# Fitting a helical minibinder to spermidine N(1)-acetyltransferase

Our target was spermidine N(1)-acetyltransferase, an enzyme that transfers an acetyl group from acetyl-CoA to polyamines. The site we'll look at combined a helical surface with neighboring loops and a little strand, and it offered both hydrophobic and charged side chains.

The target's sequence: MKNQLSLRALERGDLRFIHNLNNNRNIMSYWFEEPYESFDELEELYNKHIHDNAERRFVVENDDKELVGLVELIEINYIHRSAEFQIIITPDHQGKGFARTLINKALDYSFTILNLHKIYLHVAIDNEKAVHLYESCGFVEEGHLVQEFFINGRYRDVKRMYILQNDYLSKSE

The starting binder, 71 residues in three helices: SDEESAYYAGLSDEEKREIIEEFLENYRNILAYLARRAAEAGDSGEAVASFERAVRERFRVWLEQVRRVLQ

The predicted pose of the binder on its target:
């Protein structure tokens, strides 16, 4: 059987799923700019940000309606037409080949529906699998951020990577 | 938004024209991309057609907003 993935807008009913992701120590939570949160705090942050046009969040469902991940576009700037991208796949669904498909769906939305010019992301430089994955999707390094993330008791250097709309839209030629 | 409106209000006529021309070129490139995707997909013309309709509607809305600011 084929596993098909779909993205849909994040809704209030998804907040238990989001809360569980935030409690996973291997997943960096960016969504609410809080170091931690109770479920009540998460609901309040949702209420504050649901109408923030600088953010788009999508949950990822499989054919069985299981929530397998989260796609985020944040820091959306409509004058410069740029945004930061983040993808999170739950541990139970990692290693199944979903990440490339989800990245491409997010890029399609970003570069067509939103007409953005540039998408960028941040990844720890020693996360070789993620770096390779993003390179395979067309991302290119544009910066090295010294000791940017504090992860598992250590400061980690971070690679900033980007992809431009024109390069993305032309790659099927 | 109020930030976008203020930004556009501060532009010269030539800068406004350049923004419109750039957006039209982006729109053409997006539609060409979606047409190629439809040809390569093979089996789901409706999914691509739906995506193309959404892009065309957002472009129409954007153009109306820009024309109001540029009057």
């Amino acid at each position: 059987m084929k596993n098909q993935l779909s993205l849909r807008a994040l809704e209030r009913g998804d907040l238990r799923f989001i809360h569980n992701l935030n409690n996973n120590r291997n997943i960096m939570s960016y969504w609410f700019e809080e170091p931690y949160e109770s479920f009540d705090e998460l609901e309040e942050l949702y209420n504050k940000h649901i109408h923030d046009n600088a953010e788009r969040r999508f949950v990822v469902e499989n054919d069985d309606k299981e929530l397998v991940g989260l796609v985020e576009l944040i820091e959306i700037n409509y004058i410069h037409r740029s945004a930061e991208f983040q993808i999170i796949i739950t541990p139970d669904h990692q290693g199944k080949g979903f990440a490339r498909t989800l990245i491409n769906k997010a890029l399609d939305y970003s570069f067509t529906i939103l007409n953005l010019h540039k998408i960028y992301l941040h990844v720890a430089i020693d996360n070789e699998k993620a770096v390779h994955l993003y390179e395979s999707c067309g991302f290119v390094e544009e910066g090295h951020l010294v000791q940017e993330f504090f992860i598992n008791g250590r400061y980690r250097d971070v690679k900033r990577m980007y992809i431009l709309q024109n390069d993305y839209l032309s790659k099927s030629e | 938004s109020d930030e976008e409106s203020a930004y556009y209000a501060g532009l010269s006529d030539e800068e406004k024209r350049e923004i419109i021309e750039e957006f039209l070129e982006n729109y053409r490139n997006i539609l060409a991309y979606l047409a190629r995707r439809a040809a390569e997909a093979g089996d789901s013309g409706e999914a691509v057609a739906s995506f193309e309709r959404a892009v065309r509607e957002r472009f129409r809305v954007w153009l109306e907003q820009v024309r109001r600011v540029l009057q």

All the structures and binding effects here were inferred by computation, and none was measured. At each step, a script made one or more mutations in the best design so far, which I'll call the current lead.

## The target's helical face and Arg81

Step one combined I30N, Y33F and E40R, and predicted binding was far worse than that of the starting design. Binder Ile30 had rested against target Thr112 and Asn115, binder Tyr33 had hydrogen-bonded to target Asp108 and Tyr168, and binder Glu40 had only grazed target Ser172. The variant could not be placed reliably. Making position 30 polar and removing the tyrosine hydroxyl were both plausible costs, but we couldn't separate them.

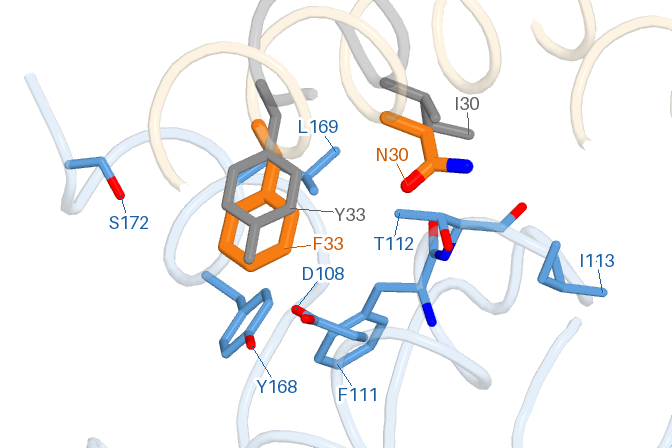
Y33F and I30N are laid onto the earlier pose near target Asp108, Thr112 and Tyr168, with old side chains gray, new ones orange and target residues blue. Here and below, any dashes link polar atoms that lie close in one sampled model; the description keeps to bonds found in a majority of the models.

Step two paired N26G with F51Q, which was predicted to stabilize the complex, so both were carried forward. Binder position 26 skimmed target Arg81, Asn115 and Gln165 before and after. Binder Phe51 had leaned on target Asp108 and Ile113, whereas the glutamine found no lasting partner. The whole binder shifted, bringing its Tyr8 and Ile19 against target Ile79. Perhaps removing bulk let it settle differently, though neither mutation could take the credit alone.

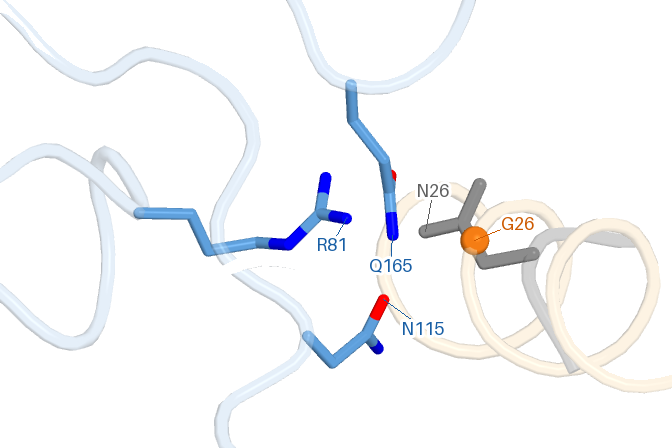
N26G is shown beside target Arg81, Asn115 and Gln165.

Step three brought E18A, E22D and R58Y. Modelled with the target, this variant was seemingly a stronger binder, and it became the current lead. Binder position 18 made no consistent contact either way, and Asp22 preserved the glutamate's salt bridge to target Arg81. Binder Arg58 had lain against target Ile113, while the tyrosine reached both Ile113 and Leu114. An aromatic ring probably suited that hydrophobic pair better than a charged side chain, although this mutation wasn't tested alone.

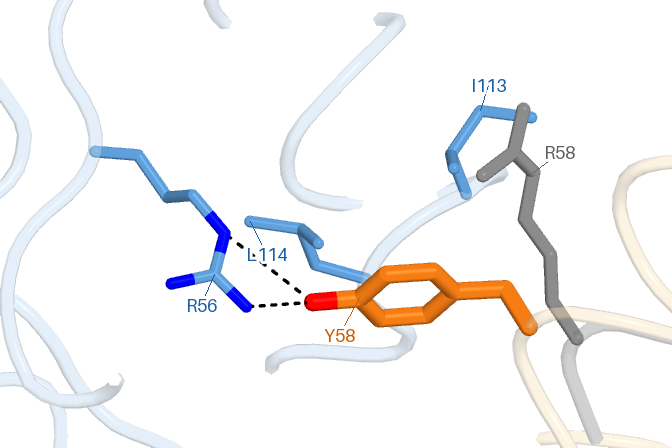
R58Y is shown with target Arg56, Ile113 and Leu114.

Step four tried F23L, G26L and R37E, and the computed outcome, set against the current lead, was a large loss. No dependable pose emerged, so I can only reason from the old contacts. Binder Phe23 had pressed against target Arg81 and Asn115, with binder Gly26 close by, where leucine may have been too bulky. Binder Arg37 had formed a salt bridge with target Asp108, and glutamate would have set two negative charges together.

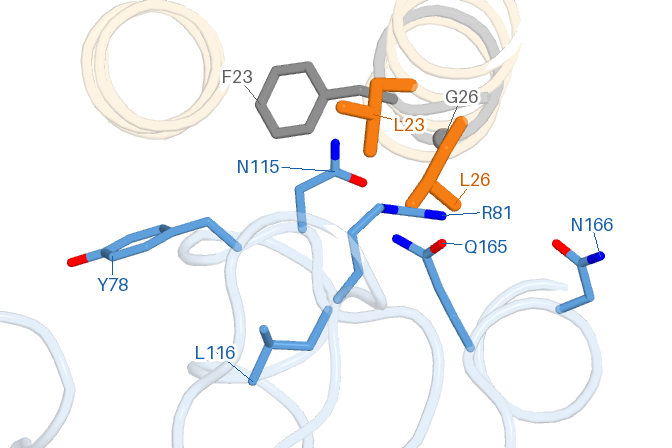
G26L and F23L are laid onto the earlier pose near target Arg81, Asn115 and Gln165.

## Around the target's Tyr78 loop and the adjoining strand

Step five was E4D alone, and the predicted verdict on binding was steady, so the current lead stayed. Binder Glu4 had only brushed target Asn77, and the shorter aspartate had no persistent contact. There was apparently little to lose.

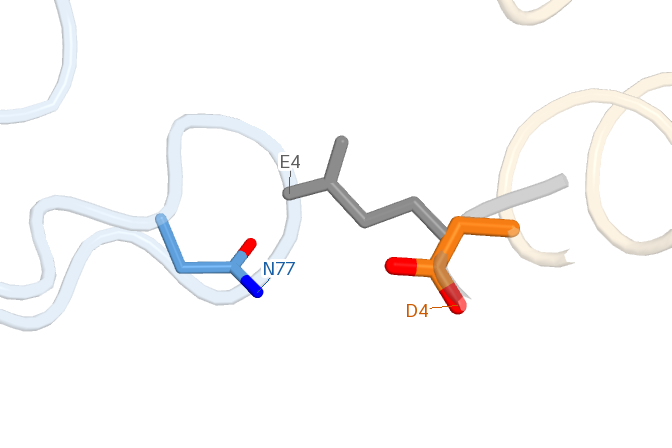
E4D is shown near target Asn77.

After step six, E4N with Q65E, the binder was expected to hold on about as tightly as the current lead, and neither mutation was kept. Binder Asn4 gained a hydrogen bond to target Asn77. Binder Glu65 stayed against target Tyr78, as the glutamine had, and added a hydrogen bond to target Asn53. Why no benefit? Polar groups give up bonds to water when they pair, so the exchange may have been roughly even.

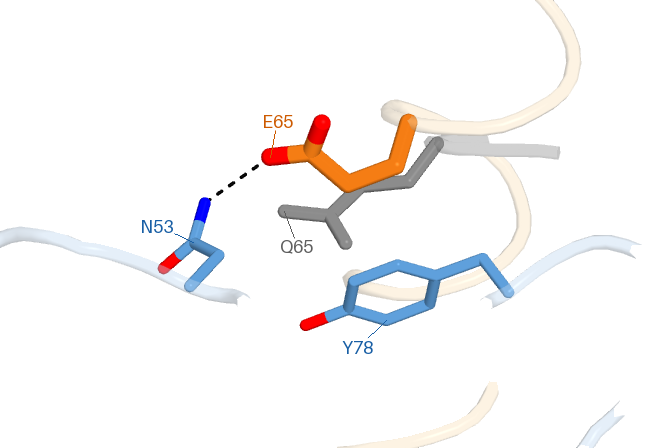
Q65E is shown with target Asn53 and Tyr78.

Step seven made D22L, and modelled binding was worse than that of the current lead. The salt bridge from binder Asp22 to target Arg81 gave way to a glancing contact, and binder Gln65 came off target Tyr78. Since glutamate and aspartate had both paired with that arginine, the missing negative charge was the likely cause.

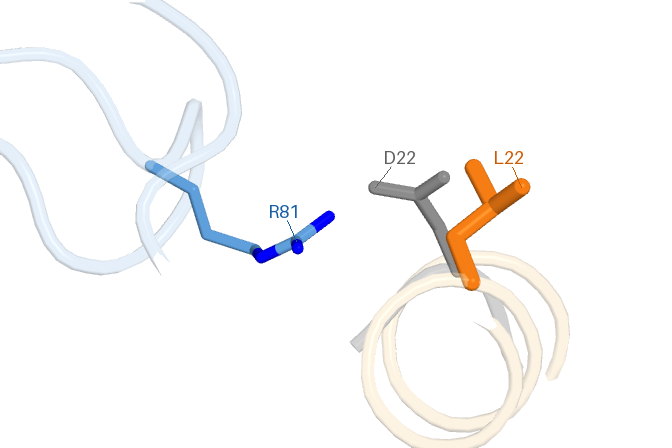
D22L is shown next to target Arg81.

Step eight combined Y8F, G26Q and R36Q, which was predicted to destabilize the complex greatly. Binder Gln26 made new hydrogen bonds to target Arg81 and Asn115, but the pose moved, and binder Phe23 lost its hold on that same asparagine. Binder positions 8 and 19 left target Ile79, and binder Gln36 lacked the arginine's hydrogen bond to the backbone of target Leu169. Making room for a side chain at position 26 may have cost more than its new bonds returned.

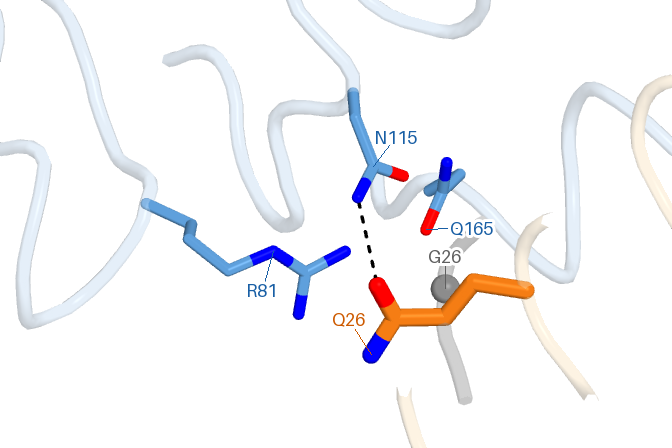
G26Q is shown with target Arg81, Asn115 and Gln165.

Step nine took Y8F by itself. In the modelled complex it appeared to be a stronger binder, and it became the current lead. Binder Phe8 sat against target Ile79, as the tyrosine had. Elsewhere, binder Glu4 engaged target Asn77 and Tyr78, while binder Trp62, Gln65 and Val69 lost contacts with that loop. A ring without a hydroxyl may have suited the isoleucine better, though the contacts didn't settle it. This result also pointed suspicion for step eight toward G26Q or R36Q.

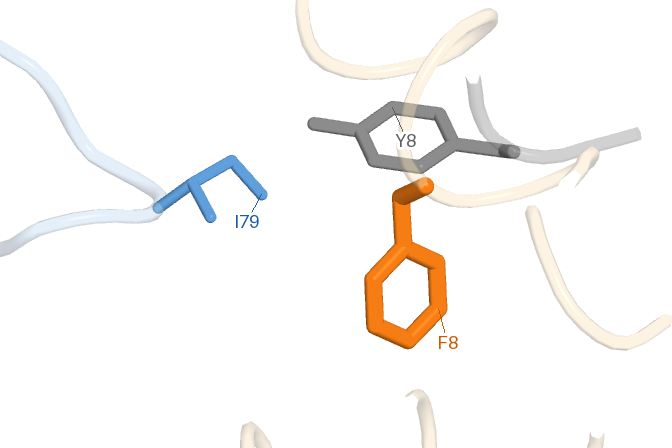
Y8F is shown by target Ile79, with the old binder laid onto the new pose.

## Binder helix 2 across target Thr112 and Asn115

Step ten was Y27W, and compared with the current lead, the predicted outcome was a loss. Binder Tyr27 had scarcely reached target Asn115. Tryptophan made fuller contact there, but binder Val55 parted from target Thr112. The larger ring may have gained its contact by disturbing the fit nearby.

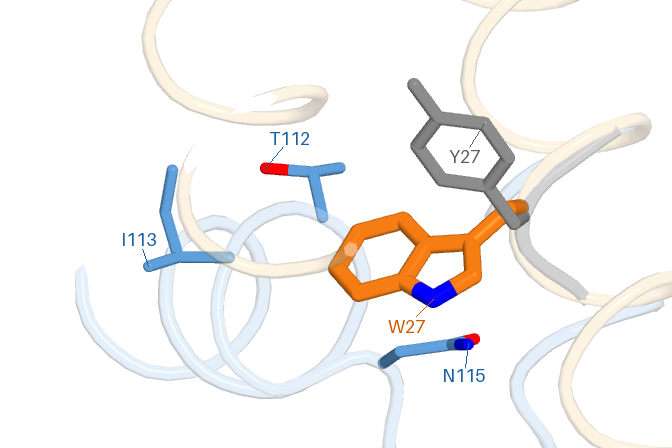
Y27W is shown with target Thr112, Ile113 and Asn115.

Step eleven introduced E4K, I30M and Y33H, and the computed verdict was that binding worsened sharply. Binder Lys4 gave up the glutamate's contacts with target Asn77 and Tyr78. Binder Met30 retained target Thr112 and Asn115 and added Phe111. Binder His33 lost the tyrosine's contacts with target Asp108 and Thr112, and bonded to the backbone of target Leu169 instead. Those losses could have outweighed the gains, but I can't blame any single mutation.

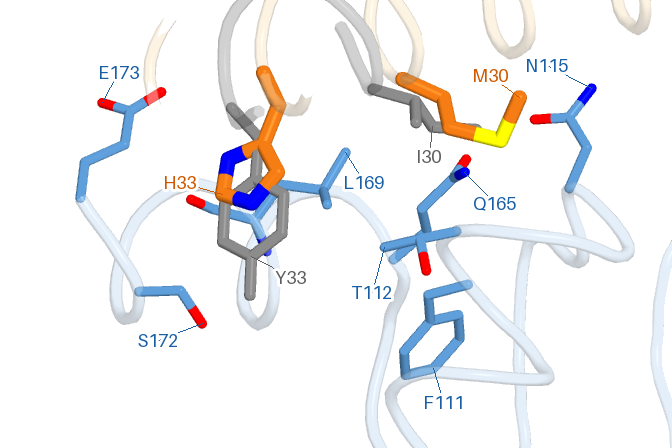
I30M and Y33H are shown among target Phe111, Thr112, Asn115, Leu169 and Ser172.

After step twelve, I30L alone, the binder was predicted to grip far more loosely than the current lead. That deserves a pause, because the two side chains differ only in where they branch. Leucine still met target Thr112 and Asn115, and even reached Leu169. Other contacts formed too, but binder Asn29 lost its hydrogen bond to target Asn166, and binder Val55 left target Thr112. The contacts didn't explain so large a drop; my inference is that isoleucine's shape helped seat the helix.

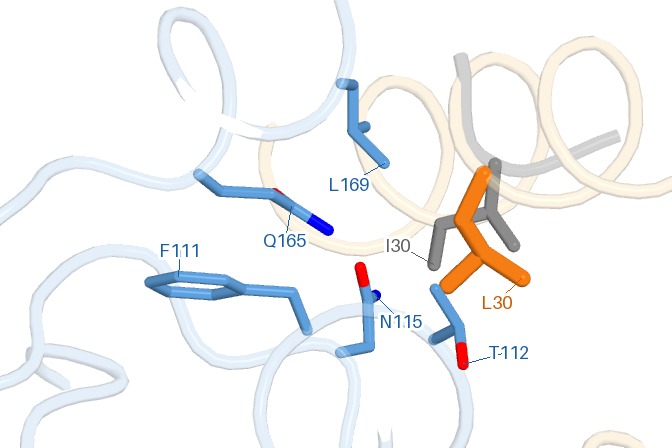
I30L is shown with target Thr112, Asn115 and Leu169.

Step thirteen made S1P, D22A and I30Y, and expected binding was far worse than the current lead's. There was no trustworthy pose to inspect. Binder Ser1 had made only faint contact with target Asn53, so the other mutations were the likelier causes. Alanine could not keep the salt bridge to target Arg81, and tyrosine put a large ring where even leucine had fared badly.

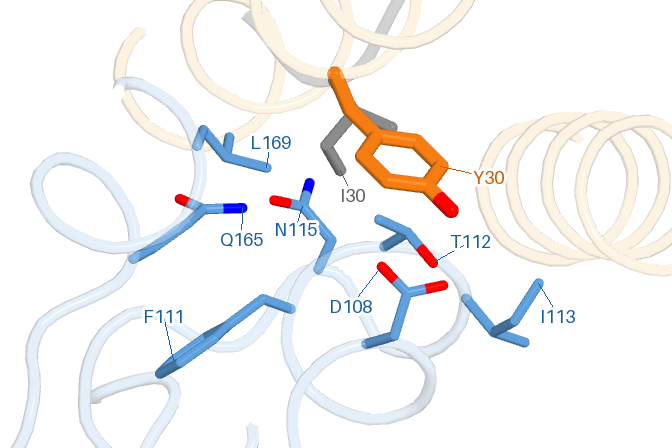
I30Y is laid onto the earlier pose near target Phe111, Thr112 and Asn115.

## Binder helices 1 and 3, from target Tyr78 to Ile113

Step fourteen combined N29S, Q51N and Y58F, which was computed to destabilize the complex. Binder Ser29 lacked the asparagine's hydrogen bond to target Asn166. Binder Gln51, which in the current lead hydrogen-bonded to target Asp108 and Thr112, became an asparagine that simply touched target Ile113. The binder's ring at position 58 kept target Leu114 but traded Ile113 for Tyr78. The shortened polar side chains may have fallen short of their partners.

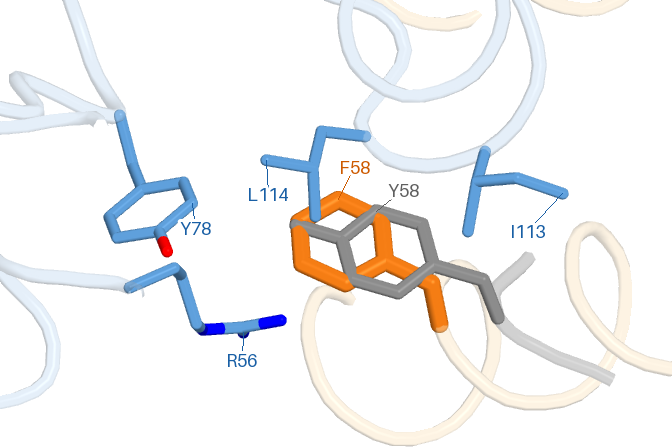
Y58F is shown with target Tyr78, Ile113 and Leu114.

Step fifteen paired E4L with G26L, and the modelled variant looked like a much weaker binder. Its position on the target was uncertain. Binder Glu4 had contacted target Asn77 and hydrogen-bonded to the backbone of Tyr78, a bond that a leucine side chain could not make. And once again, replacing binder Gly26 accompanied a large loss, consistent with limited room near target Arg81 and Asn115.

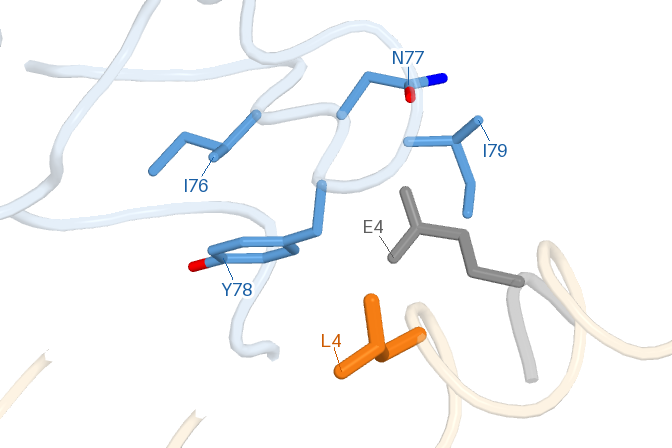
E4L is laid onto the earlier pose beside target Asn77, Tyr78 and Ile79.

Step sixteen brought S5D, V55A and F59M. Against the current lead, the predicted outcome was a gain, and all three were kept. Binder Asp5 hydrogen-bonded to target Tyr78, where serine had had no regular partner. Binder Ala55 touched target Thr112 and Ile113 more lightly than valine had, while its neighbor Ala54 came against Ile113. Binder position 59 made no stable contact either way, and binder Glu4 and Trp62 gained hydrogen bonds to the target's Tyr78 loop. Better bonding to that loop and a reseated helix 3 could each have contributed.

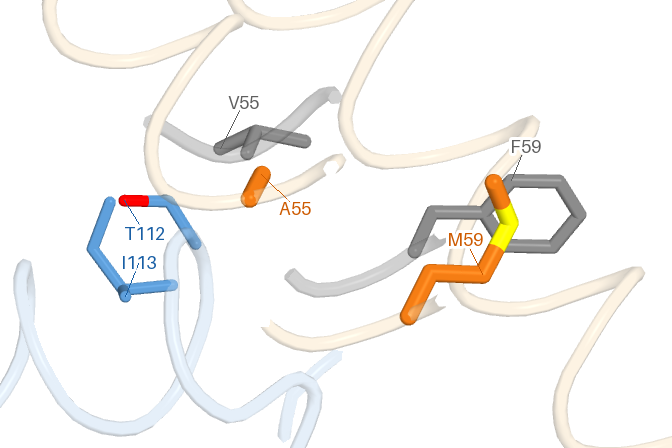
V55A and F59M are shown with target Thr112 and Ile113.

## The whole interface

That variant was the best design overall, with a confidently modelled interface and predicted binding far better than the start. It carried S5D, Y8F, E18A, E22D, N26G, F51Q, V55A, R58Y and F59M.

Its sequence: SDEEDAYFAGLSDEEKRAIIEDFLEGYRNILAYLARRAAEAGDSGEAVASQERAAREYMRVWLEQVRRVLQ

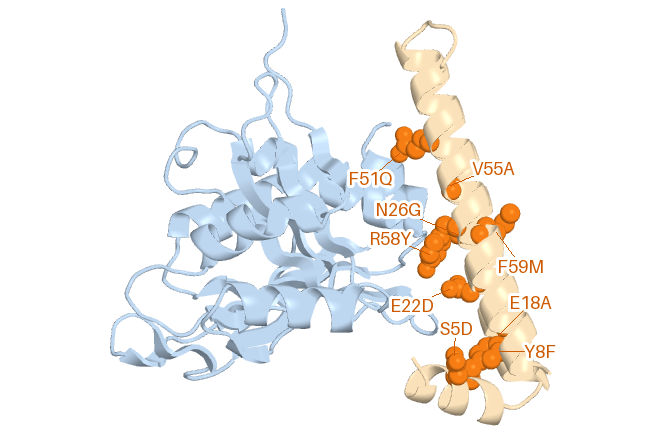
The final complex is shown with the target pale blue, the binder pale orange and the side chains that differ from the start as orange spheres.

So what did this target want? Along binder helix 2, the predictions favored an acidic residue at position 22 for target Arg81, and isoleucine at 30 against target Phe111, Thr112 and Asn115. Single mutations supported both. They also favored glycine at 26, though it was only ever changed in company. Binder Phe23 and Tyr33 supplied aromatic contacts, Arg36 bonded to the target's backbone, and Arg37 paired with target Asp108, but none was tested alone.

On binder helix 1, the predictions favored phenylalanine at position 8 against target Ile79, and the best design offered hydrogen-bonding side chains at 4 and 5 to target Asn77 and Tyr78. On helix 3, with less certain individual credit, they favored glutamine at 51 for target Asp108 and Thr112, a small residue at 55, and tyrosine at 58 over target Ile113 and Leu114.

The things to avoid, by these predictions, were losing the binder's charge at 22, adding bulk at 26, enlarging the ring at 27 and reshaping the side chain at 30. An extra contact was not enough to recommend a mutation, since several variants gained one and were still predicted to bind more weakly.